# Editing a minibinder against a Bacillus DUF7448 protein

Our target was a DUF7448 domain-containing protein from Bacillus, possibly just one domain of it.

Target sequence: MDYVAFDVLLGKVLTEIKQDIPDELTFYTSDGSVYKMYHEQDCCESVGIEEIIGELDDLIGSPITMAEEVSQDGPDNDWGSSTWTFYKLATIKGYVTLRWLGESNGYYSESVSFVQVEGEVEEDNKYWILEYHRYGYEYQYEADSKEEALRVGCMREDDGEISMHRLLDPDGNVVMDKQALSHHYVHVWEG

Starting binder: SLERRLEKHKAKLAEIQQFHGFIQARKKATSSQLSKIMYQRKLEGQAKQIKEVKIIIAQLEALLQ

Structure prediction before any mutation:
Amino acid sequence: MDYVAFDVLLGKVLTEIKQDIPDELTFYTSDGSVYKMYHEQDCCESVGIEEIIGELDDLIGSPITMAEEVSQDGPDNDWGSSTWTFYKLATIKGYVTLRWLGESNGYYSESVSFVQVEGEVEEDNKYWILEYHRYGYEYQYEADSKEEALRVGCMREDDGEISMHRLLDPDGNVVMDKQALSHHYVHVWEG
Amino acid sequence: SLERRLEKHKAKLAEIQQFHGFIQARKKATSSQLSKIMYQRKLEGQAKQIKEVKIIIAQLEALLQ
């Protein structure tokens, strides 16, 4: 995934907006490019869409005529700090404003990421899938072998970076649940 | 080594539990329906991770007894 300026969308025709509100939006374009708007969890912050003004469907099928991003200090609170990030999008059909709220104790990122997704996520190869949690979010690591998945997973768990959840084989079968993964980390993995 | 690993995971558990408390407070304070959904999703993911870390801690404690 590559970070890109939000105005890359100018002139593009969106064919679909996949919505995982309030955490994520994925923008599919007629030229085959794909973009994701989300927050990369750092640790102990909360970042998500707080408000949508307008209709996302108005952005589909016509060229984007406005794509602007503005950040500013968010509301004061006794807990820590906050940031508002506004995205404005338009076509001839209408205007949409997305307002993101990021919150933390002042030490973690409150920003929103906009990235171009690599188009070759699913090749003709199948992978072992290590599912894990990091600061309350679930992620996947694609490995070429069971041994690689376990080596990487145990190393990252020992560093305190992740908490392993399940290991799936290339056919999607659960091979190890949390109990099996934890047993391997505690009793088998040698560091 | 096992003692070091245990203390590291205990520290991680404390960190996640503190974050969970912060998100609970934010969910209670907000009037935004989208924010409530976001906070609830975070609370659920944090609860799952807390259980996972507790499993590791329990196994390490059993080895050290």
């Amino acid at each position: 995934m590559d970070y890109v300026a939000f105005d890359v969308l100018l002139g593009k025709v969106l064919t679909e907006i996949k919505q995982d509100i309030p955490d994520e939006l994925t923008f599919y374009t007629s030229d085959g490019s794909v973009y994701k708007m989300y927050h990369e969890q750092d640790c102990c912050e909360s970042v998500g869409i707080e408000e949508i003004i307008g209709e996302l469907d108005d952005l589909i099928g016509s060229p984007i005529t406005m794509a602007e991003e503005v950040s500013q200090d968010g509301p004061d609170n006794d807990w820590g700090s906050s940031t508002w990030t506004f995205y404005k999008l338009a076509t001839i059909k209408g205007y949409v404003t997305l307002r993101w709220l990021g919150e933390s104790n002042g030490y973690y990122s409150e920003s929103v990421s906009f990235v171009q997704v690599e188009g070759e996520v699913e090749e003709d190869n199948k992978y072992w899938i290590l599912e894990y949690h990091r600061y309350g979010y679930e992620y996947q690591y694609e490995a070429d072998s069971k041994e690689e998945a376990l080596r990487v997973g145990c190393m990252r768990e020992d560093d305190g970076e992740i908490s392993m959840h399940r290991l799936l084989d290339p056919d999607g079968n659960v091979v190890m649940d949390k109990q099996a993964l934890s047993h391997h980390y505690v009793h088998v993995w040698e560091g | 080594s096992l003692e070091r690993r245990l203390e590291k995971h205990k520290a991680k558990l404390a960190e996640i539990q503190q974050f969970h408390g912060f998100i609970q407070a934010r969910k209670k304070a907000t009037s935004s329906q989208l924010s409530k959904i976001m906070y609830q999703r975070k609370l659920e993911g944090q609860a799952k991770q807390i259980k996972e870390v507790k499993i590791i801690i329990a196994q390490l404690e059993a080895l050290l007894q």

Plausible as they may look, all the structures and binding effects here were computed, and none was measured.

## K8H

We began in the binder's first helix, where K8 hydrogen-bonded to the backbone of target D158. With histidine there, predicted affinity fell, and the starting sequence remained the working design. H8 bonded to the backbone of target D159 instead, and binder R5 lost a hydrogen bond to target Y185. Beside two aspartates, a positively charged lysine probably fitted better than a mostly neutral ring.

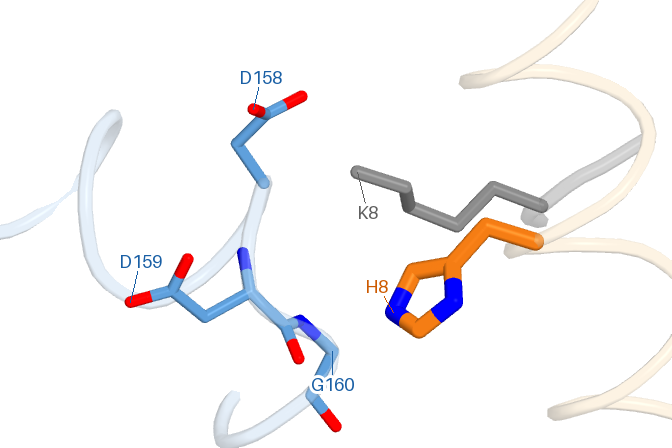
K8H near target D158, D159 and G160, with the old side chain in gray, the new one in orange and target residues in blue. Here and below, any dashes link polar atoms that lie close in one sampled model; the description keeps to bonds found in a majority of the models.

## Q49L

Now to the second helix. Binder Q49 lay against target H133 and hydrogen-bonded to S163 and the backbones of Y135 and G136. The leucine mutant scored below the working design. It could not be placed reliably on the target, so we had no new contacts to inspect, but leucine's side chain cannot form hydrogen bonds, and losing them was the likely cost.

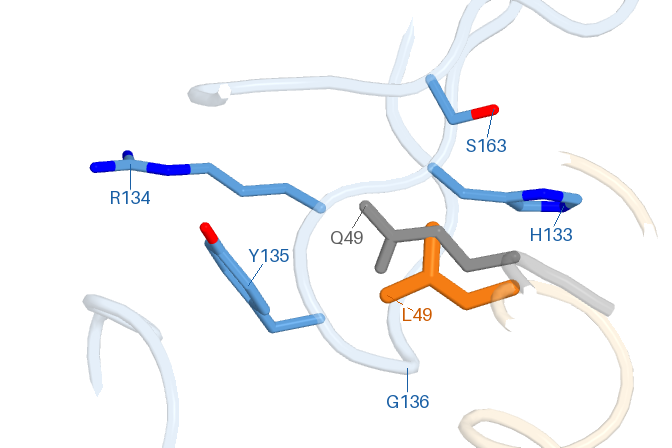
Q49L among target H133, R134, Y135, G136 and S163.

## S32N and M38E

In the binder's loop, S32 bonded to the backbone of target E50, while M38, in the second helix, rested against target P22, V47 and G48. Predicted affinity rose sharply, and both edits entered the working design.

N32 kept the backbone bond. E38 stayed against P22 and gained a hydrogen bond to target Y137, although it sat near the like charge of target D23. That new bond may have outweighed the repulsion, but neither edit was tested alone.

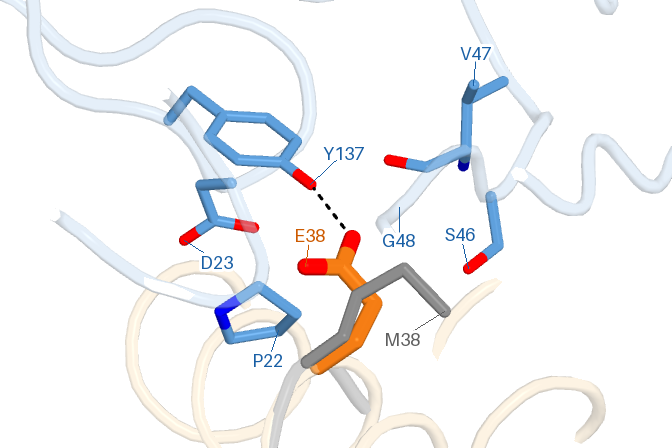
M38E with target P22, D23, S46, V47, G48 and Y137.

## Q59G

Binder Q59 hydrogen-bonded to target Q179, S182 and the backbone of H183, and touched V186. What would removing its side chain do? The mutant scored about level with the working design and was not kept. G59 only grazed V186. Perhaps those bonds, near the end of the interface, were worth little more than bonds to water.

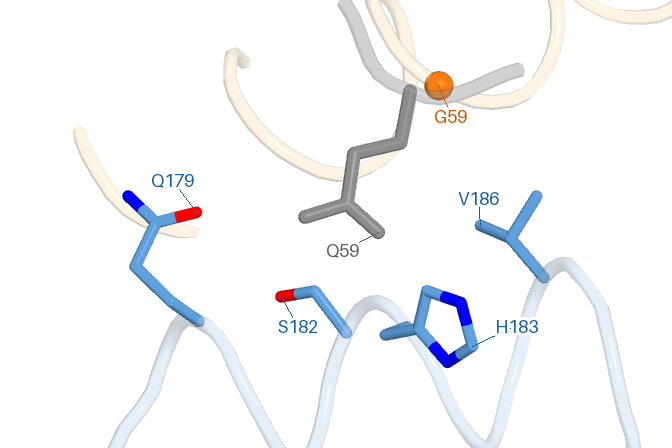
Q59G beside target Q179, S182, H183 and V186.

## E52G

The same substitution came next at binder E52, which hydrogen-bonded to target H133 and H165 and lay against S163 and K178. Predicted affinity fell, and the glutamate stayed. G52 retained just a faint contact with K178. An acid probably suited this cluster of histidines and lysine, though glycine may also have loosened the helix.

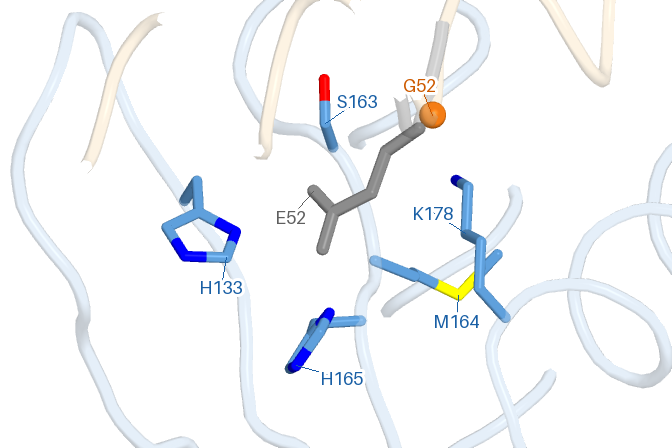
E52G facing target H133, S163, M164, H165 and K178.

## E15W

Back in the first helix, binder E15 touched target C44 and hydrogen-bonded to Y135. Tryptophan scored far below the working design. W15 still reached C44 but had lost Y135, and binder K12 lost its contact with that tyrosine too. The bulky ring seems to have disturbed a polar arrangement around Y135.

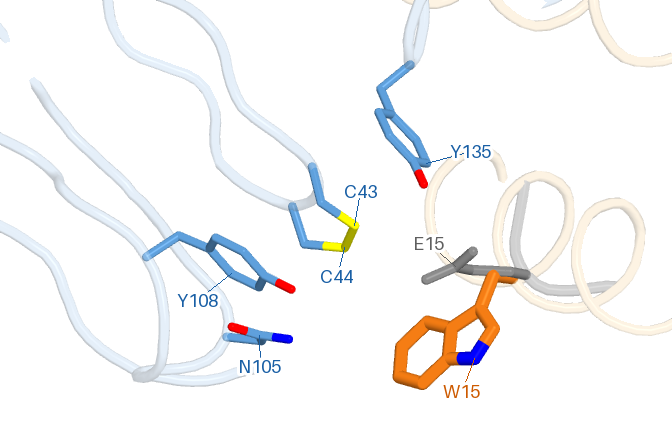
E15W near target C43, C44, N105, Y108 and Y135.

## K12G and L34V

Binder K12 touched target Y135 and bonded to the backbone of G160, while binder L34 nestled against target I21, I49 and E50. Shortening both brought a steep fall in predicted affinity, and the mutant was dropped. No dependable bound arrangement emerged. Each helix may have lost a foothold, but we could not divide the blame.

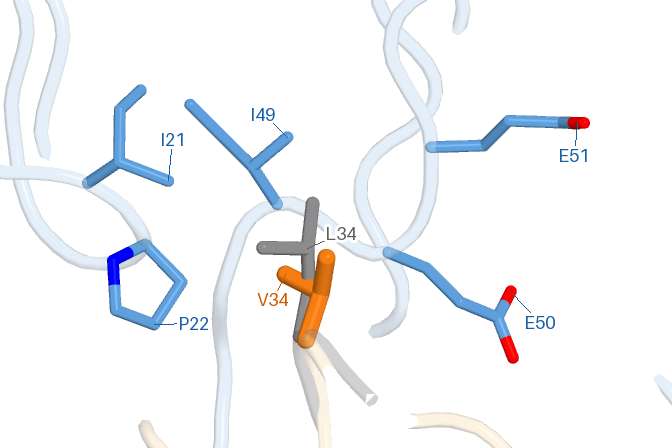
L34V, laid onto the earlier design's pose, with target I21, P22, I49, E50 and E51.

## I56V

Here the edit removed a single methyl group from binder I56, which contacted target E157, K178, S182 and Y185. The mutant scored above the working design and replaced it. V56 touched only Y185, while neighboring binder I55 gained contacts with target K178 and Q179. Notice that the edited residue itself touched less. A smaller side chain may have let the helix settle more comfortably.

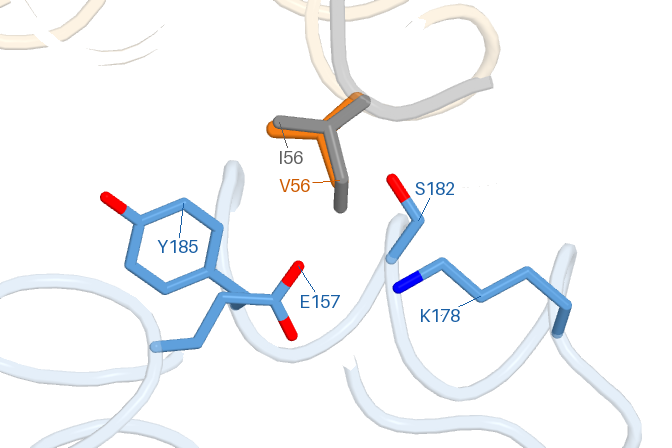
I56V with target E157, K178, S182 and Y185.

## H9L and I37M

Binder H9 lay against target E157 and Y185, hydrogen-bonding to the tyrosine, and binder I37 rested on target P22. This pair scored far below the working design and was discarded. M37 preserved the proline contact, whereas L9 hardly reached Y185, and binder R5 lost its bond to that tyrosine's side chain. Suspicion therefore fell on losing the polar histidine, though the edits were never separated.

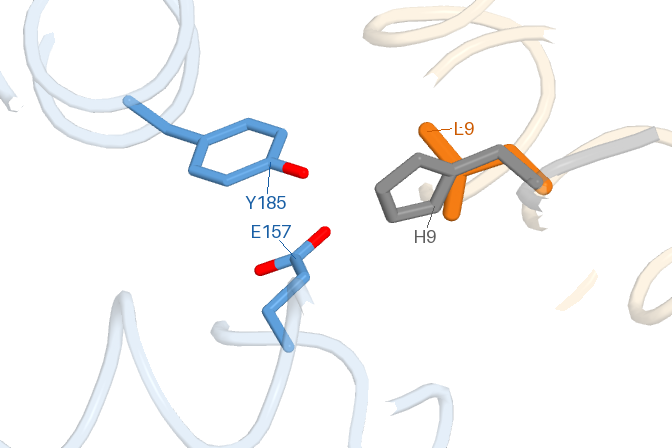
H9L beside target E157 and Y185.

## K51E and V53I

Binder K51 had no lasting contact with the target, and binder V53 merely brushed target S163. Predicted affinity rose, and both edits were carried forward. E51 and I53 engaged the target no more than their predecessors had. Elsewhere, binder R5, K8 and I16 gained contacts with target W189, D159 and Y135, respectively. The effect may have been indirect, since contacts at the edited positions did not explain it.

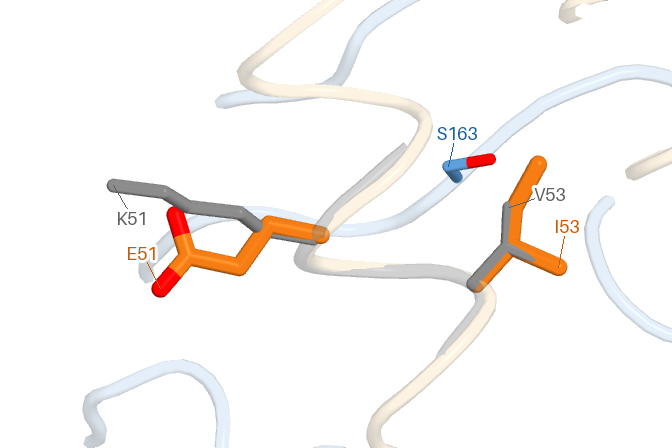
V53I and K51E, shown with target S163.

## Q46R and L60A

Binder Q46 just skimmed target G136, and binder L60 sat against target V186. The double mutant scored far below the working design.

Yet R46 made new hydrogen bonds, to the backbones of target D42, C43 and Y135. Meanwhile, binder E15 lost its hold on Y135, binder K12 lost its bond to target G160, and A60 scarcely reached V186. Arginine may have displaced useful interactions, alanine may have been too small, or both.

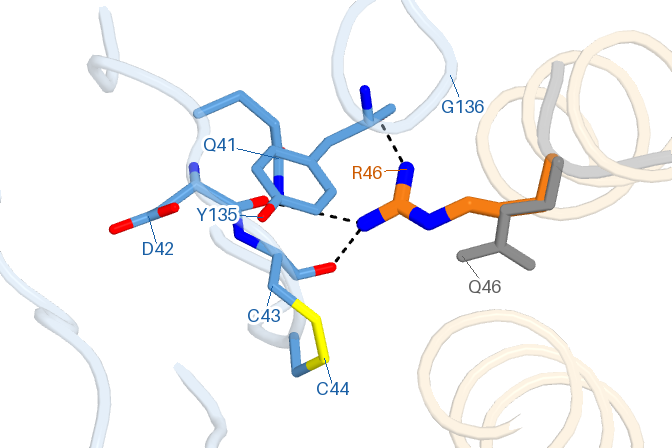
Q46R among target Q41, D42, C43, C44, Y135 and G136.

## I16Y and I55W

Two isoleucines became aromatic in this mutant: binder I16, which touched target Y135, and binder I55, which touched target K178 and Q179. Predicted affinity fell a long way, so both isoleucines stayed. Y16 added a bond to the backbone of Y135, but binder E15 again lost that tyrosine, and W55 retained only Q179. Crowding by either ring was a plausible cause.

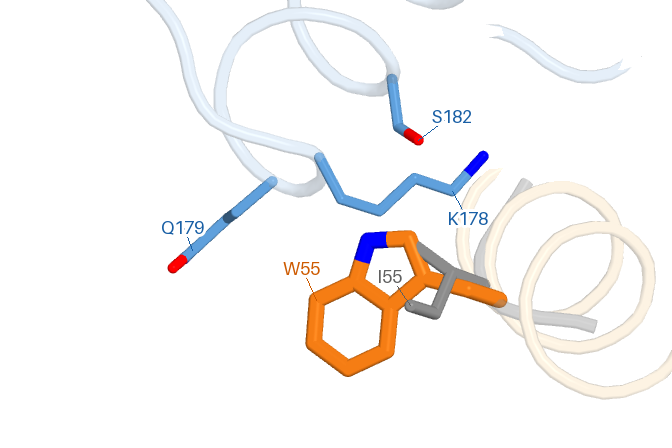
I55W next to target K178, Q179 and S182.

## R41W and E52H

Binder R41 formed salt bridges with target D20 and D23 and bonded to the backbone of I21. Binder E52, you will recall, bonded to target H133 and H165. Replacing both put the mutant far below the working design.

W41 simply leaned on target P22. H52 found new partners, including target E157 and the backbone of M164, but left both histidines. The new contacts apparently could not make up for losing well-matched charges, although each edit's share was unknown.

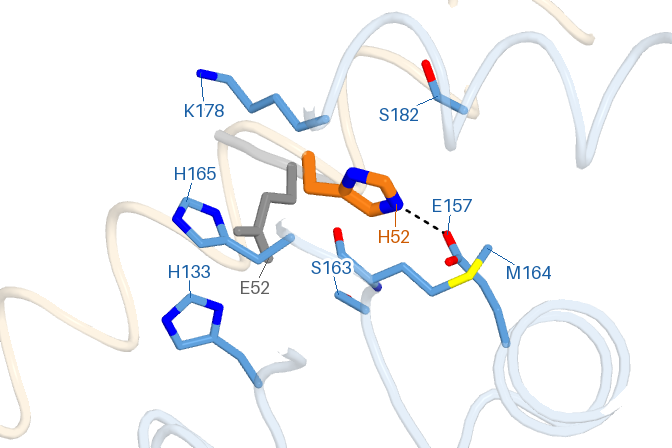
E52H with target H133, E157, S163, M164, H165, K178 and S182.

## L34I and I55R

We returned to binder L34, lying against target I21, I49 and E50, and binder I55, against target K178 and Q179. Predicted affinity fell heavily, and neither edit was kept. I34 touched only E50, leaving both hydrophobic partners. R55 bonded to Q179 but brought positive charge close to K178. Poorer shape matching and charge repulsion could each have contributed.

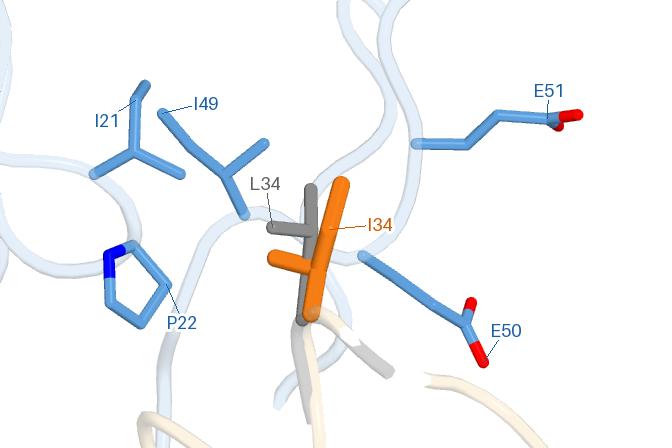
L34I against target I21, P22, I49, E50 and E51.

## L60F

This time binder L60, the neighbor of target V186, was edited alone. Predicted affinity was essentially unchanged, and the working design kept its leucine. F60 reached target Y185 as well as V186, while binder R5 and K8 lost contacts with target W189 and D159. The site seemed to tolerate a larger hydrophobic group, with gains and losses perhaps cancelling.

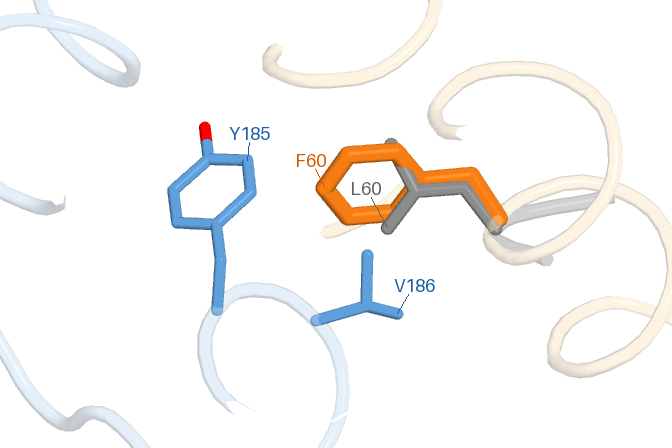
L60F beside target Y185 and V186.

## F19W and K42N

Binder F19 covered target C43, C44, E45 and Y135. Binder K42 hydrogen-bonded to target Q41, Y137 and the backbone of E45, and lay along S46. The mutant scored below the working design and was set aside.

W19 reached target W79 but left C43 and Y135. N42 touched Y137 and bonded to the backbone of Y135, giving up lysine's bonds and the S46 contact. Either the larger ring or the short, polar asparagine may have fitted less snugly.

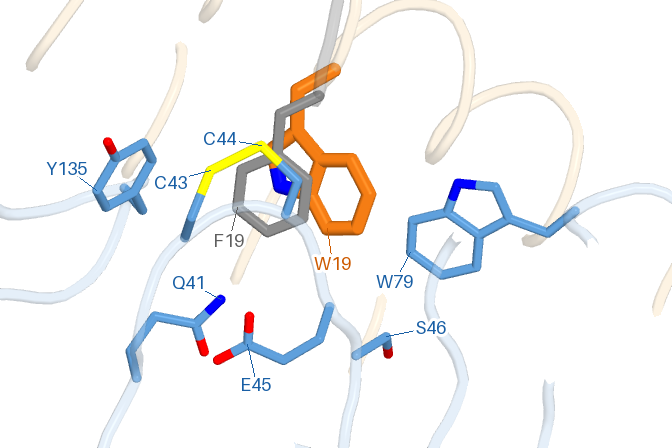
F19W with target Q41, C43, C44, E45, S46, W79 and Y135.

## K42L

Binder K42, with its bonds to target Q41, E45 and Y137, was then replaced on its own. Predicted affinity rose, and leucine joined the working design. L42 made no hydrogen bonds but fitted against target S46, G136 and Y137. Nonpolar packing probably mattered more here than lysine's bonds, which came at the price of partly burying a charge. That reading also fitted the earlier result with polar asparagine.

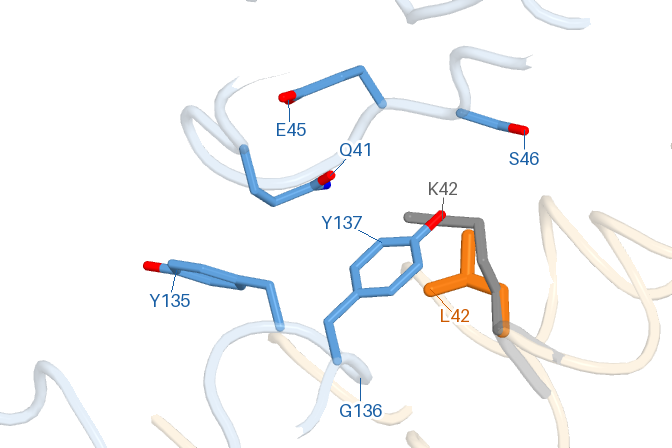
K42L among target Q41, E45, S46, Y135, G136 and Y137.

## What this target wants from a binder

The best design carried S32N, M38E, K42L, K51E, V53I and I56V. It scored far above the start, and its interface was modelled with confidence.

Final binder: SLERRLEKHKAKLAEIQQFHGFIQARKKATSNQLSKIEYQRLLEGQAKQIEEIKIVIAQLEALLQ

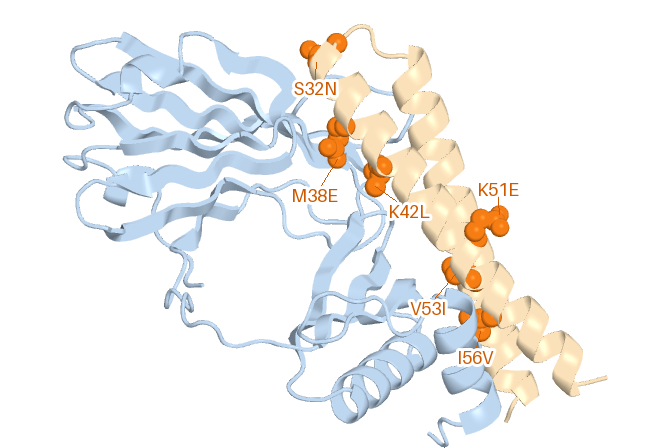
The final complex, with the target in pale blue, the binder in pale orange and side chains that differ from the start as orange spheres.

So what did the predictions favor? First, well-matched polar side chains. Single edits supported binder K8 beside target D158 and D159, binder E15 at target Y135, binder Q49 at target S163 and the Y135–G136 backbone, and binder E52 at target H133 and H165. Paired edits pointed, less certainly, to binder H9 at target Y185, binder K12 at target G160, binder E38 at target Y137 and binder R41 at target D20 and D23. Binder R5 and R26 also formed salt bridges, with target D158 and E103, but were never edited.

Second, they favored hydrophobic side chains of modest size: leucine at binder position 42 against target Y137, and valine at 56 against target Y185. Binder F19, L34 and I55 also appeared worth keeping, although they were changed only in pairs. Position 60 accepted leucine or phenylalanine, and Q59 was dispensable despite its hydrogen bonds.

The predictions argued against stripping the polar groups from binder positions 49 and 52, against bulky residues that unsettled E15 at target Y135 and, more tentatively, against positive charge beside target K178. Extra contacts alone were a poor guide, since a new bond often came with the loss of an existing one nearby.